Designing an antibody Fv against a DUF551 domain-containing protein

The target is a DUF551 domain-containing protein: MSKWIKCSEMLPGNGCTDKEFLVYETLNNAVQHDYYIVPDDGRKPFWNHYGKYVTHWMPLPEPPQE

The starting Fv, with heavy (HC) and light (LC) chains each numbered sequentially, is: VH: EVQLVESGGGLVKPGGSLKLSCAASGFNFSGRSMSWVRQSPEKRLEWVAEVSSSGIFRYYPDTLTGRFTISRDNAKNTLYLEMTSLRSEDTAMYYCASYKGHFAYWGQGTLVTVSA VL: DIVMTQSPSSLAVSVGEKVTMSCRSSQSFDDDDDDGDNIAWFQQKPGQSPKMLIYWGNKLSSGVPDRFTGSGSGTDFTLTISSVQAEDLAVYYCKQNPYPHTFGGGTKLEIK

In silico complex, binder last:
């Protein structure tokens, strides 16, 4: 069973730039997709769509297997 | 060279339906979110729909939910917008666009006119 | 929904002048110490599709001249053209990234 990861405890690593995740965000209080961005100019990483409103994340599940 | 080519626009009566297509080339289509954005005759820009790179997540403004359906075929590098129950206020130039990264791309648009 | 309000609706300037235009959001996007903003700026020249100028608040798109600068925080964002050129005649739109994406009403820049 997948488990939400708190942003306060751990964020995706630097190799995850432009990678899509499930996120929980507090602007709408909803589960969304978002992209984790690790800029190449030294700025801190951030969430592309929901920024500071993202409190939890997890990897997208693998597609169903037959 | 990146290209986004919209098609399927035209004149349609109120209550009608229309399906737009956007053929993409010159970039990794399957790795990017894609959107439809429309521009009214008054030049207002309005986001209409977005689909995630995988095709799993689809987003619409509340005012268009239930009438418009975005989809994509990553094997054909094609984005779609199915529009139903069309009204005169849906008259606009419809662009396909990608917002991800340094290389946001917009097509030239396809005109949809909804008129009695 | 987050409303984006642009001002002025239009302005006219001479080549070489500095231009500043405003975009205000109905809710804050601030990260405390971070530079990543959810604002993008688009330029639409007459008869053309929109083109992205600035993304993540202040990052220039490839090929955009450095006379364009995006800035701002909280609810107030600006696009500045340090020395306007004749080819900058366009309508400029801001957009916010959270769903649903919303655009400002645009600022039309005219050259005297």
């Amino acid at each position: 069973m997948s488990k939400w990861i708190k942003c306060s405890e751990m964020l995706p690593g630097n190799g995850c730039t432009d990678k899509e995740f499930l996120v929980y965000e507090t602007l709408n209080n909803a589960v969304q997709h978002d992209y984790y961005i690790v800029p190449d100019d030294g700025r801190k990483p951030f969430w592309n769509h929901y920024g500071k409103y993202v409190t939890h994340w997890m990897p997208l599940p693998e597609p169903p297997q037959e | 060279e990146v290209q986004l080519v919209e098609s399927g626009g035209g004149l349609v009566k109120p209550g009608g339906s229309l399906k737009l297509s956007c053929a993409a080339s010159g970039f990794n289509f399957s790795g990017r979110s894609m959107s439809w954005v429309r521009q009214s005759p008054e030049k207002r820009l309005e986001w209409v729909a977005e689909v995630s790179s995988s095709g799993i997540f689809r987003y619409y403004p509340d005012t268009l939910t239930g009438r418009f359906t975005i989809s994509r075929d990553n094997a054909k590098n094609t984005l779609y917008l199915e529009m139903t129950s069309l009204r005169s206020e849906d008259t606009a130039m419809y662009y396909c666009a990608s917002y991800k990264g340094h290389f946001a791309y917009w097509g030239q648009g396809t005109l949809v006119t909804v008129s009695a | 929904d987050i409303v984006m309000t642009q001002s002025p609706s239009s302005l006219a300037v001479s080549v070489g002048e500095k231009v500043t235009m405003s975009c205000r959001s109905s809710q804050s996007f601030d990260d405390d110490d971070d530079d990543g903003d959810n604002i993008a700026w688009f330029q639409q020249k007459p008869g053309q599709s929109p083109k992205m100028l600035i993304y993540w608040g202040n990052k220039l798109s490839s090929g955009v001249p450095d006379r364009f600068t995006g800035s701002g925080s909280g609810t107030d964002f600006t696009l500045t053209i340090s020395s306007v050129q004749a080819e900058d005649l366009a309508v400029y739109y801001c957009k916010q990234n959270p769903y649903p994406h919303t655009f400002g009403g645009g600022t039309k820049l005219e050259i005297k």

All structures and binding outcomes here are predicted, not measured.

What is the verdict on LC D31Q with LC K59N: tighter, looser or the same binding?

Result: About the same, as predicted, so the starting design stays. LC K59 forms salt bridges with target D40 and D41, whereas asparagine hydrogen-bonds to target R43. LC position 31 only grazes target K52 either way. The salt bridges appear dispensable, at least with both mutations present.

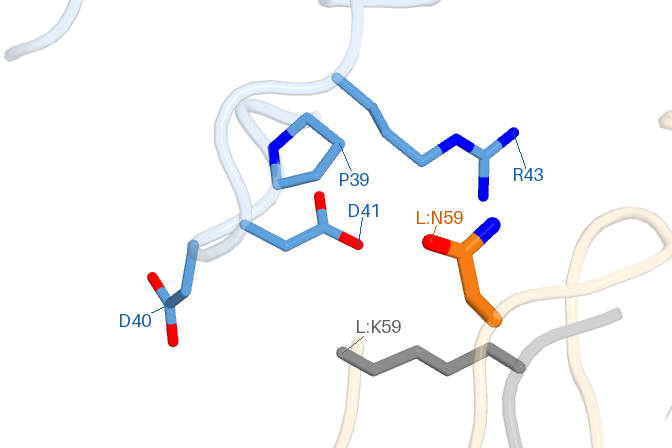
LC K59N near target D40, D41 and R43, with the old side chain gray, the new one orange and target residues blue. Each close-up shows one of several predicted models, with close polar atoms joined by dashes; a bond that most other predictions lack is treated as absent in the text.

If the LC W56N variant were made, would it lose grip on the target?

Result: Yes, its predicted grip loosens, and the mutation is dropped. LC W56 rests against target I37 and F46 and hydrogen-bonds to N48. The variant cannot be placed reliably, so its contacts are unknown, but a small polar amide is probably a poor substitute for a broad ring on this hydrophobic patch.

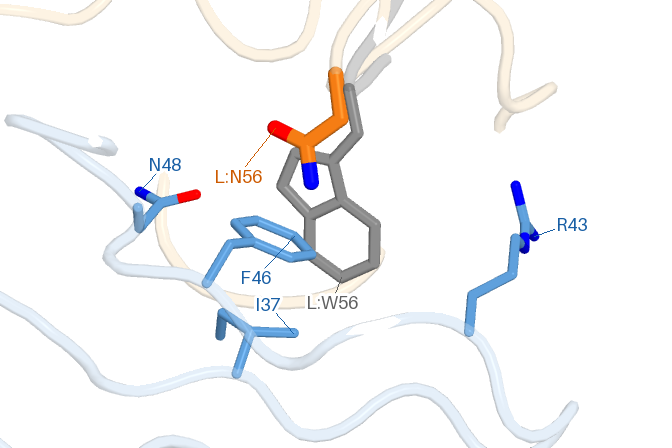
LC W56N with target I37, R43, F46 and N48.

Is HC K100D with LC D31S bad news for binding?

Result: Yes, predicted binding suffers, and neither is kept. HC K100 lies against target D18 and Y35, while LC D31 only brushes target K52. No dependable pose emerges for the variant. An aspartate beside target D18 may be repelled, but neither mutation is tested alone.

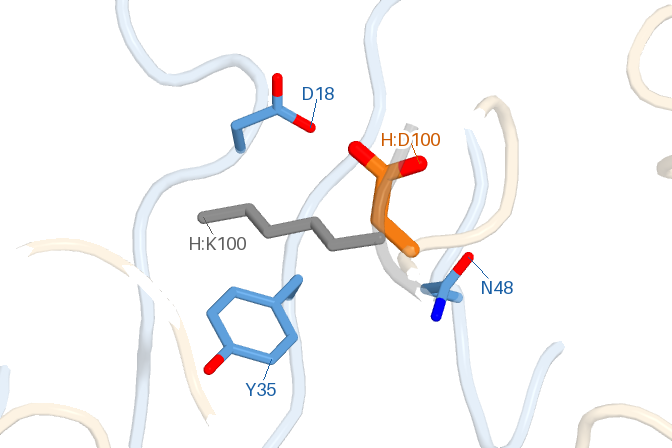
HC K100D laid onto the earlier pose, with target D18, Y35 and N48.

Does HC G31D make binding tighter, looser or the same?

Result: About the same in the prediction, so glycine stays. HC G31 has no lasting target contact, and aspartate merely skims target Y35. HC S33 gains a backbone hydrogen bond to that tyrosine, with no clear benefit.

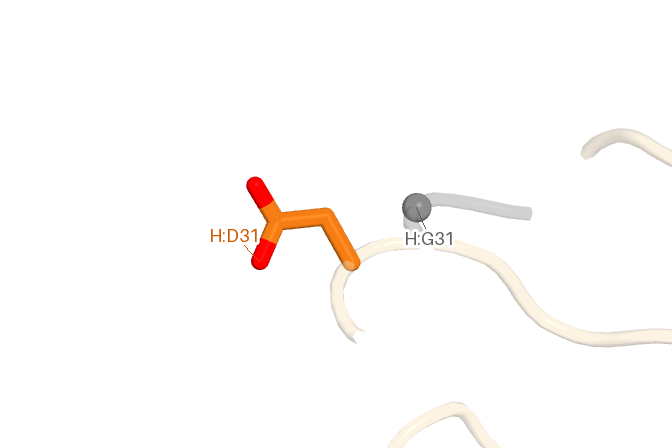
HC G31D, with no target residue close enough to draw.

Would a variant carrying LC D34Y and LC G36L lose its grip?

Result: No, its modelled grip stays about the same, and neither is kept. LC Y34 reaches target K44, where aspartate had no steady contact, while LC L36 loses glycine's faint touch on target R43. Other contacts slip, including LC P98 against target L27, so gains and losses may cancel.

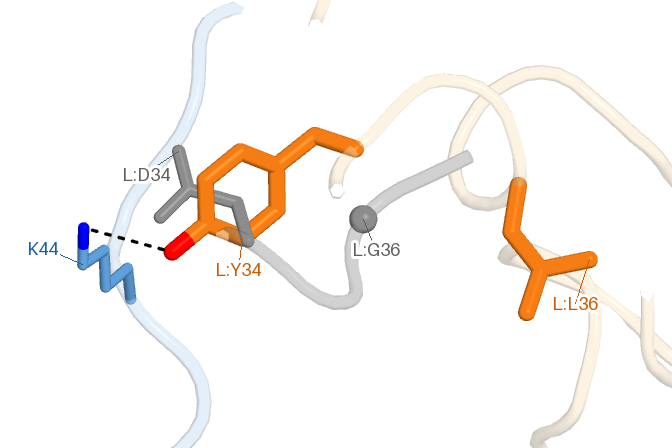
LC D34Y and LC G36L near target K44, with the old binder laid onto the new pose.

Does LC N38L spell trouble for binding?

Result: No, good news: predicted binding rises, making this the best design so far. LC N38 hydrogen-bonds to the backbone of target H49, whereas leucine nestles against both H49 and Y50. These ring-bearing residues seem to prefer a nonpolar neighbour, which is also cheaper to strip of water than an amide.

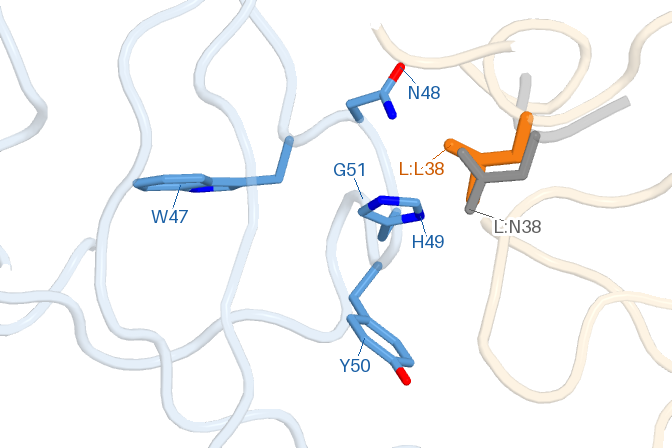
LC N38L with target N48, H49, Y50 and G51.

What is the call on HC S33Y: tighter, looser or unchanged?

Result: Predicted looser than the best design so far, so serine stays. HC S33 hydrogen-bonds to target Y35. Tyrosine presses against target E20, H33 and Y35 and forms hydrogen bonds with them, but LC Y99 loses its hold on target H33, and HC F57 leaves target L60. The bulky ring seems to gain its contacts at its neighbours' expense.

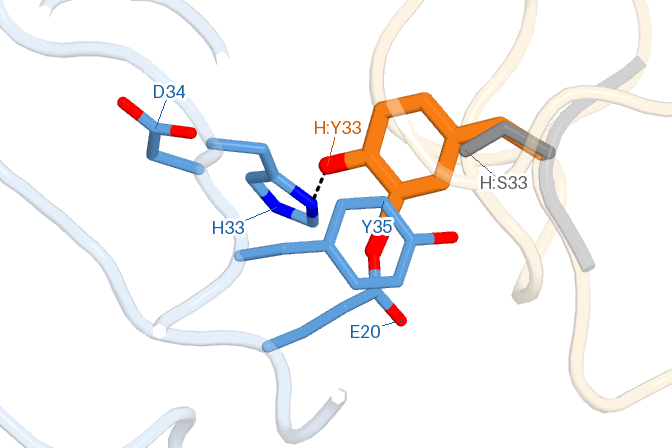
HC S33Y with target E20, H33, D34 and Y35.

If LC H101D were made, would the antibody lose grip?

Result: No, its predicted grip tightens, and the mutation joins LC N38L. Both side chains barely reach target H49, so the direct contact explains little. The pose shifts: HC S33 trades its hydrogen bond to target Y35 for bonds to D18, and HC E50 gains one to target H33, while HC F57 leaves target L22 and H33. The benefit may come from this reseating.

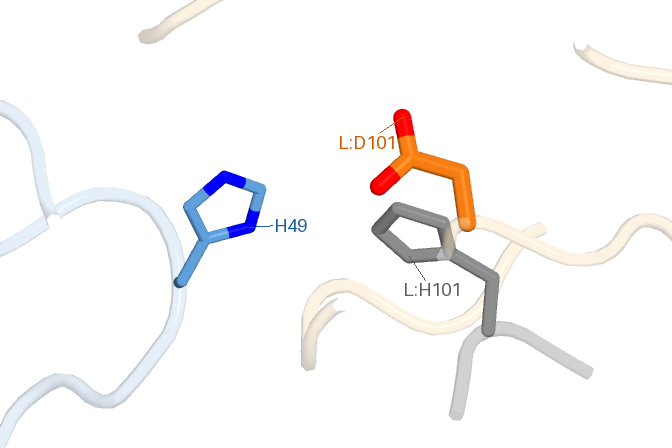
LC H101D beside target H49.

Is LC D35L with LC Y99N bad news for binding?

Result: Yes, predicted binding suffers badly, and both are discarded. LC Y99 lies against target H33 and H49, and its backbone hydrogen-bonds to Y50. Asparagine engages only target Y50, and the pose moves. LC L35 loses aspartate's marginal contact with target K44. Removing the ring from the histidines is a plausible cause, though the pairing leaves that unproven.

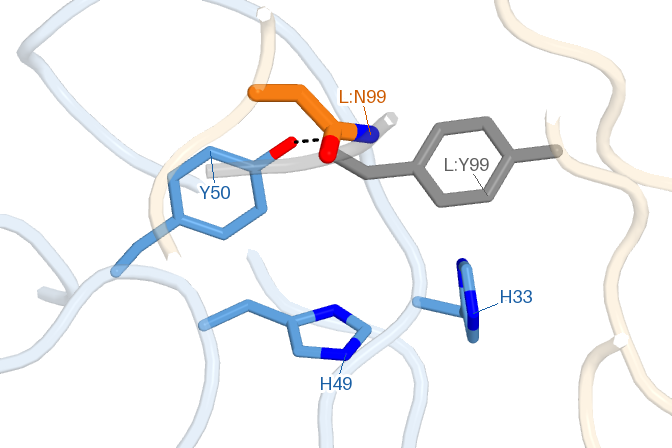
LC Y99N with target H33, H49 and Y50.

Tighter, looser or the same: where does LC D101Q land?

Result: Looser, by prediction, so aspartate stays. Glutamine packs against target H49, which aspartate hardly touches, but the pose shifts. HC R32 loses its salt bridge to target D18, and HC E50 lets go of target Y35. Again, LC position 101 seems to matter through how the whole antibody sits.

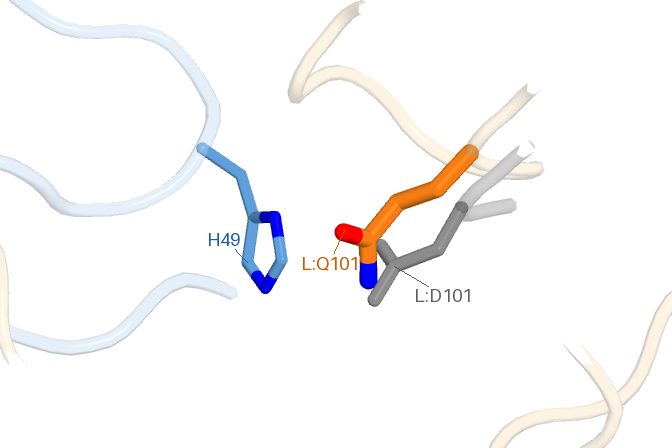
LC D101Q beside target H49.

Would LC Y55L loosen the antibody's grip?

Result: Yes, the computed grip loosens, so tyrosine stays. Although a framework residue, LC Y55 hydrogen-bonds to target R43 and leans on F46. Leucine makes no lasting contact, and the pose changes. It probably lacks the reach for this site, and it has no hydroxyl to offer.

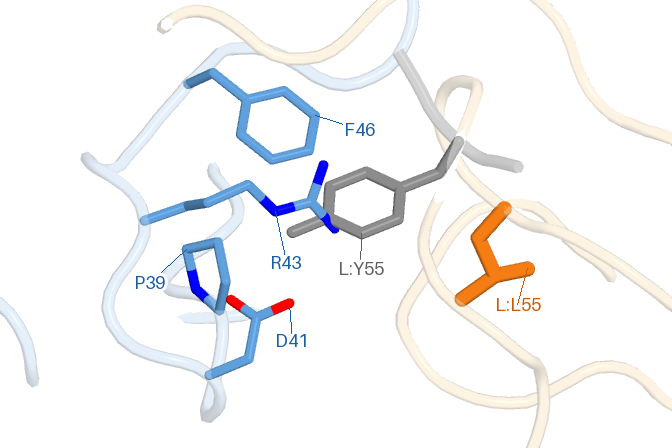
LC Y55L with target P39, D41, R43 and F46.

Does HC S53D with LC K59R hurt binding?

Result: No, predicted binding rises, and both enter the best design so far. HC D53 just reaches target K19, where serine had no steady contact. LC K59 by now only grazes target R43, whereas arginine lies against it and hydrogen-bonds to the K44 backbone. Flat arginine tips can stack despite their like charges, which may help here, but neither mutation can be credited alone.

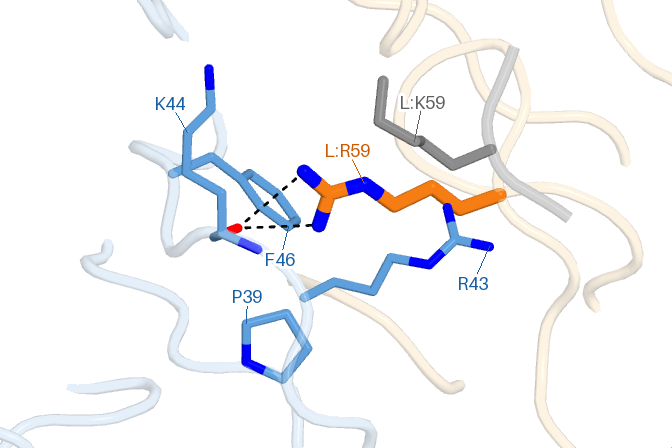
LC K59R with target P39, R43, K44 and F46.

What is the verdict on HC S33Y with HC E50W: tighter, looser or the same?

Result: Far looser in the prediction, and neither is kept. HC S33 and HC E50 both sit against target Y35, and the glutamate hydrogen-bonds to target H33 and Y35. The variant has no trustworthy pose. Two large rings may overcrowd the site while removing the glutamate's bonds.

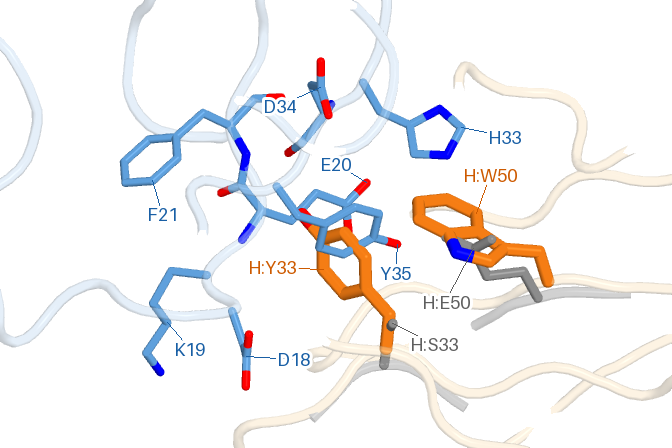
HC S33Y and HC E50W laid onto the earlier pose, with target D18, E20, H33 and Y35.

If HC S33D and HC G101Q were made together, would the grip slip?

Result: Yes, the predicted grip loosens greatly, and both are dropped. HC D33 keeps serine's packing against target Y35 and adds a hydrogen bond. HC Q101 loses glycine's backbone bond to target N48 and only skims D18, Y35 and N48. The pose shifts, parting HC R32 from target D18 and HC E50 from target Y35. Added charge near target acids, added bulk in place of glycine, or both could be responsible.

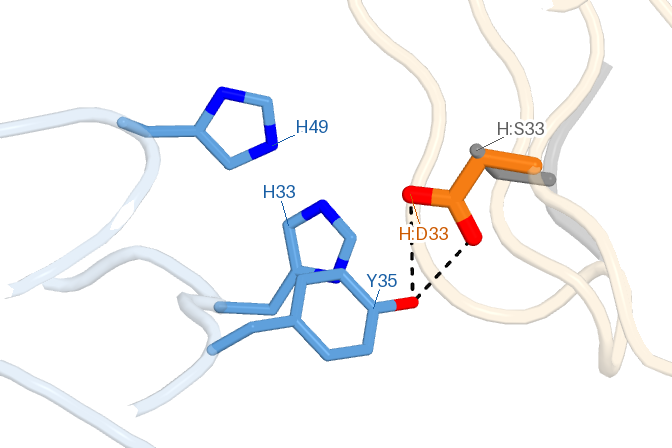
HC S33D with target H33, Y35 and H49, the old binder laid onto the new pose.

Is HC S52T bad news for binding?

Result: No, the prediction is roughly neutral, and the best design so far is unchanged. Serine only brushes target E20, while threonine, with its extra methyl group, packs against it. That closer fit brings no clear gain by itself.

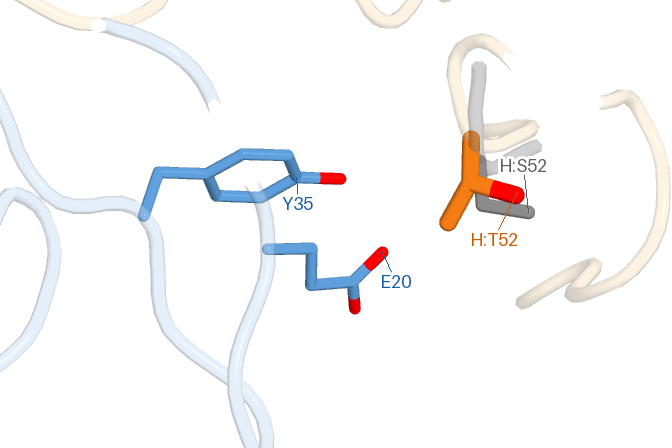
HC S52T with target E20 and Y35.

Does HC S52T with LC W56Y give tighter, looser or the same binding?

Result: Tighter, by prediction, and both are kept. HC T52 again meets target E20, and LC Y56 covers target F46 and G51 as tryptophan did. Elsewhere, HC H102 gains packing with target D40, and LC D33 forms a salt bridge with target K52 as LC D30 loses its backbone bond there. Since threonine alone is neutral, the smaller ring probably makes the difference, by itself or together with threonine.

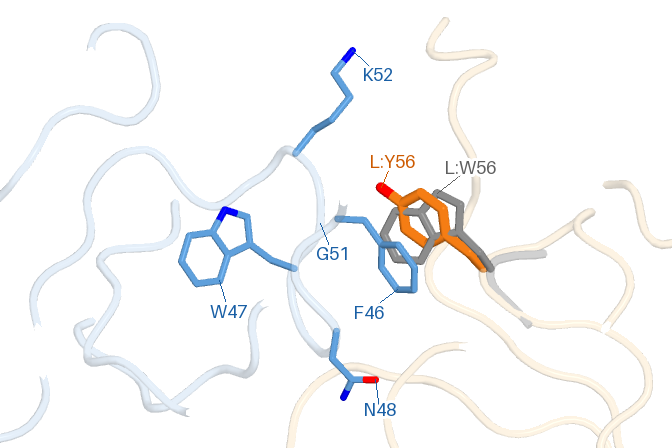
LC W56Y with target F46, N48, G51 and K52.

The best design overall carries HC S52T and S53D with LC N38L, W56Y, K59R and H101D. It is predicted to bind far better than the start, with a confidently modelled interface: VH: EVQLVESGGGLVKPGGSLKLSCAASGFNFSGRSMSWVRQSPEKRLEWVAEVTDSGIFRYYPDTLTGRFTISRDNAKNTLYLEMTSLRSEDTAMYYCASYKGHFAYWGQGTLVTVSA VL: DIVMTQSPSSLAVSVGEKVTMSCRSSQSFDDDDDDGDLIAWFQQKPGQSPKMLIYYGNRLSSGVPDRFTGSGSGTDFTLTISSVQAEDLAVYYCKQNPYPDTFGGGTKLEIK

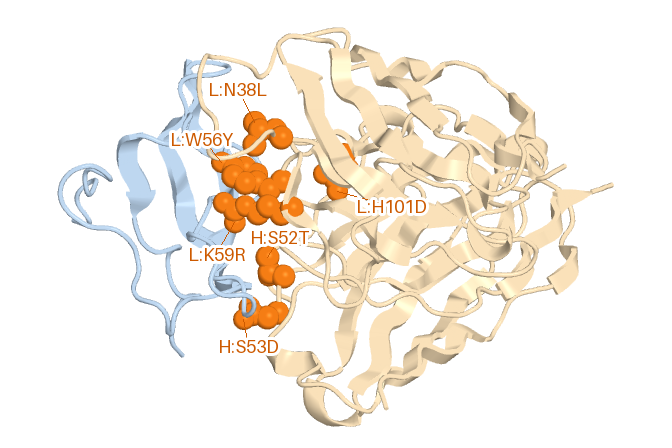
The final complex, with the target pale blue, the binder pale orange and side chains that differ from the start as orange spheres.

On the light chain, the predictions favor nonpolar and aromatic side chains against the target's rings: LC L38 on target H49, Y50 and Y53, and LC Y55 and Y56 on target F46. They also favor keeping LC Y99, whose backbone bonds to target Y50, and aspartate at LC position 101, which seems to act through the pose.

On the heavy chain, they favor a small serine at position 33 and the hydrogen-bonding HC E50 beside target Y35, with HC G101 offering its backbone to target N48. Opposite charges pair HC R32 with target D18, HC D53 with target K19 and LC D33 with target K52, while LC R59 lies along target R43. The support for HC E50, D53 and G101 and for LC R59 and Y99 comes from paired mutations, so it is less certain.

The predictions disfavor bulk at HC position 33, losing the ring at LC position 55 or 56, and possibly acids at HC positions 33 and 100. They also disfavor mutations that gain a local contact while unseating the rest of the interface.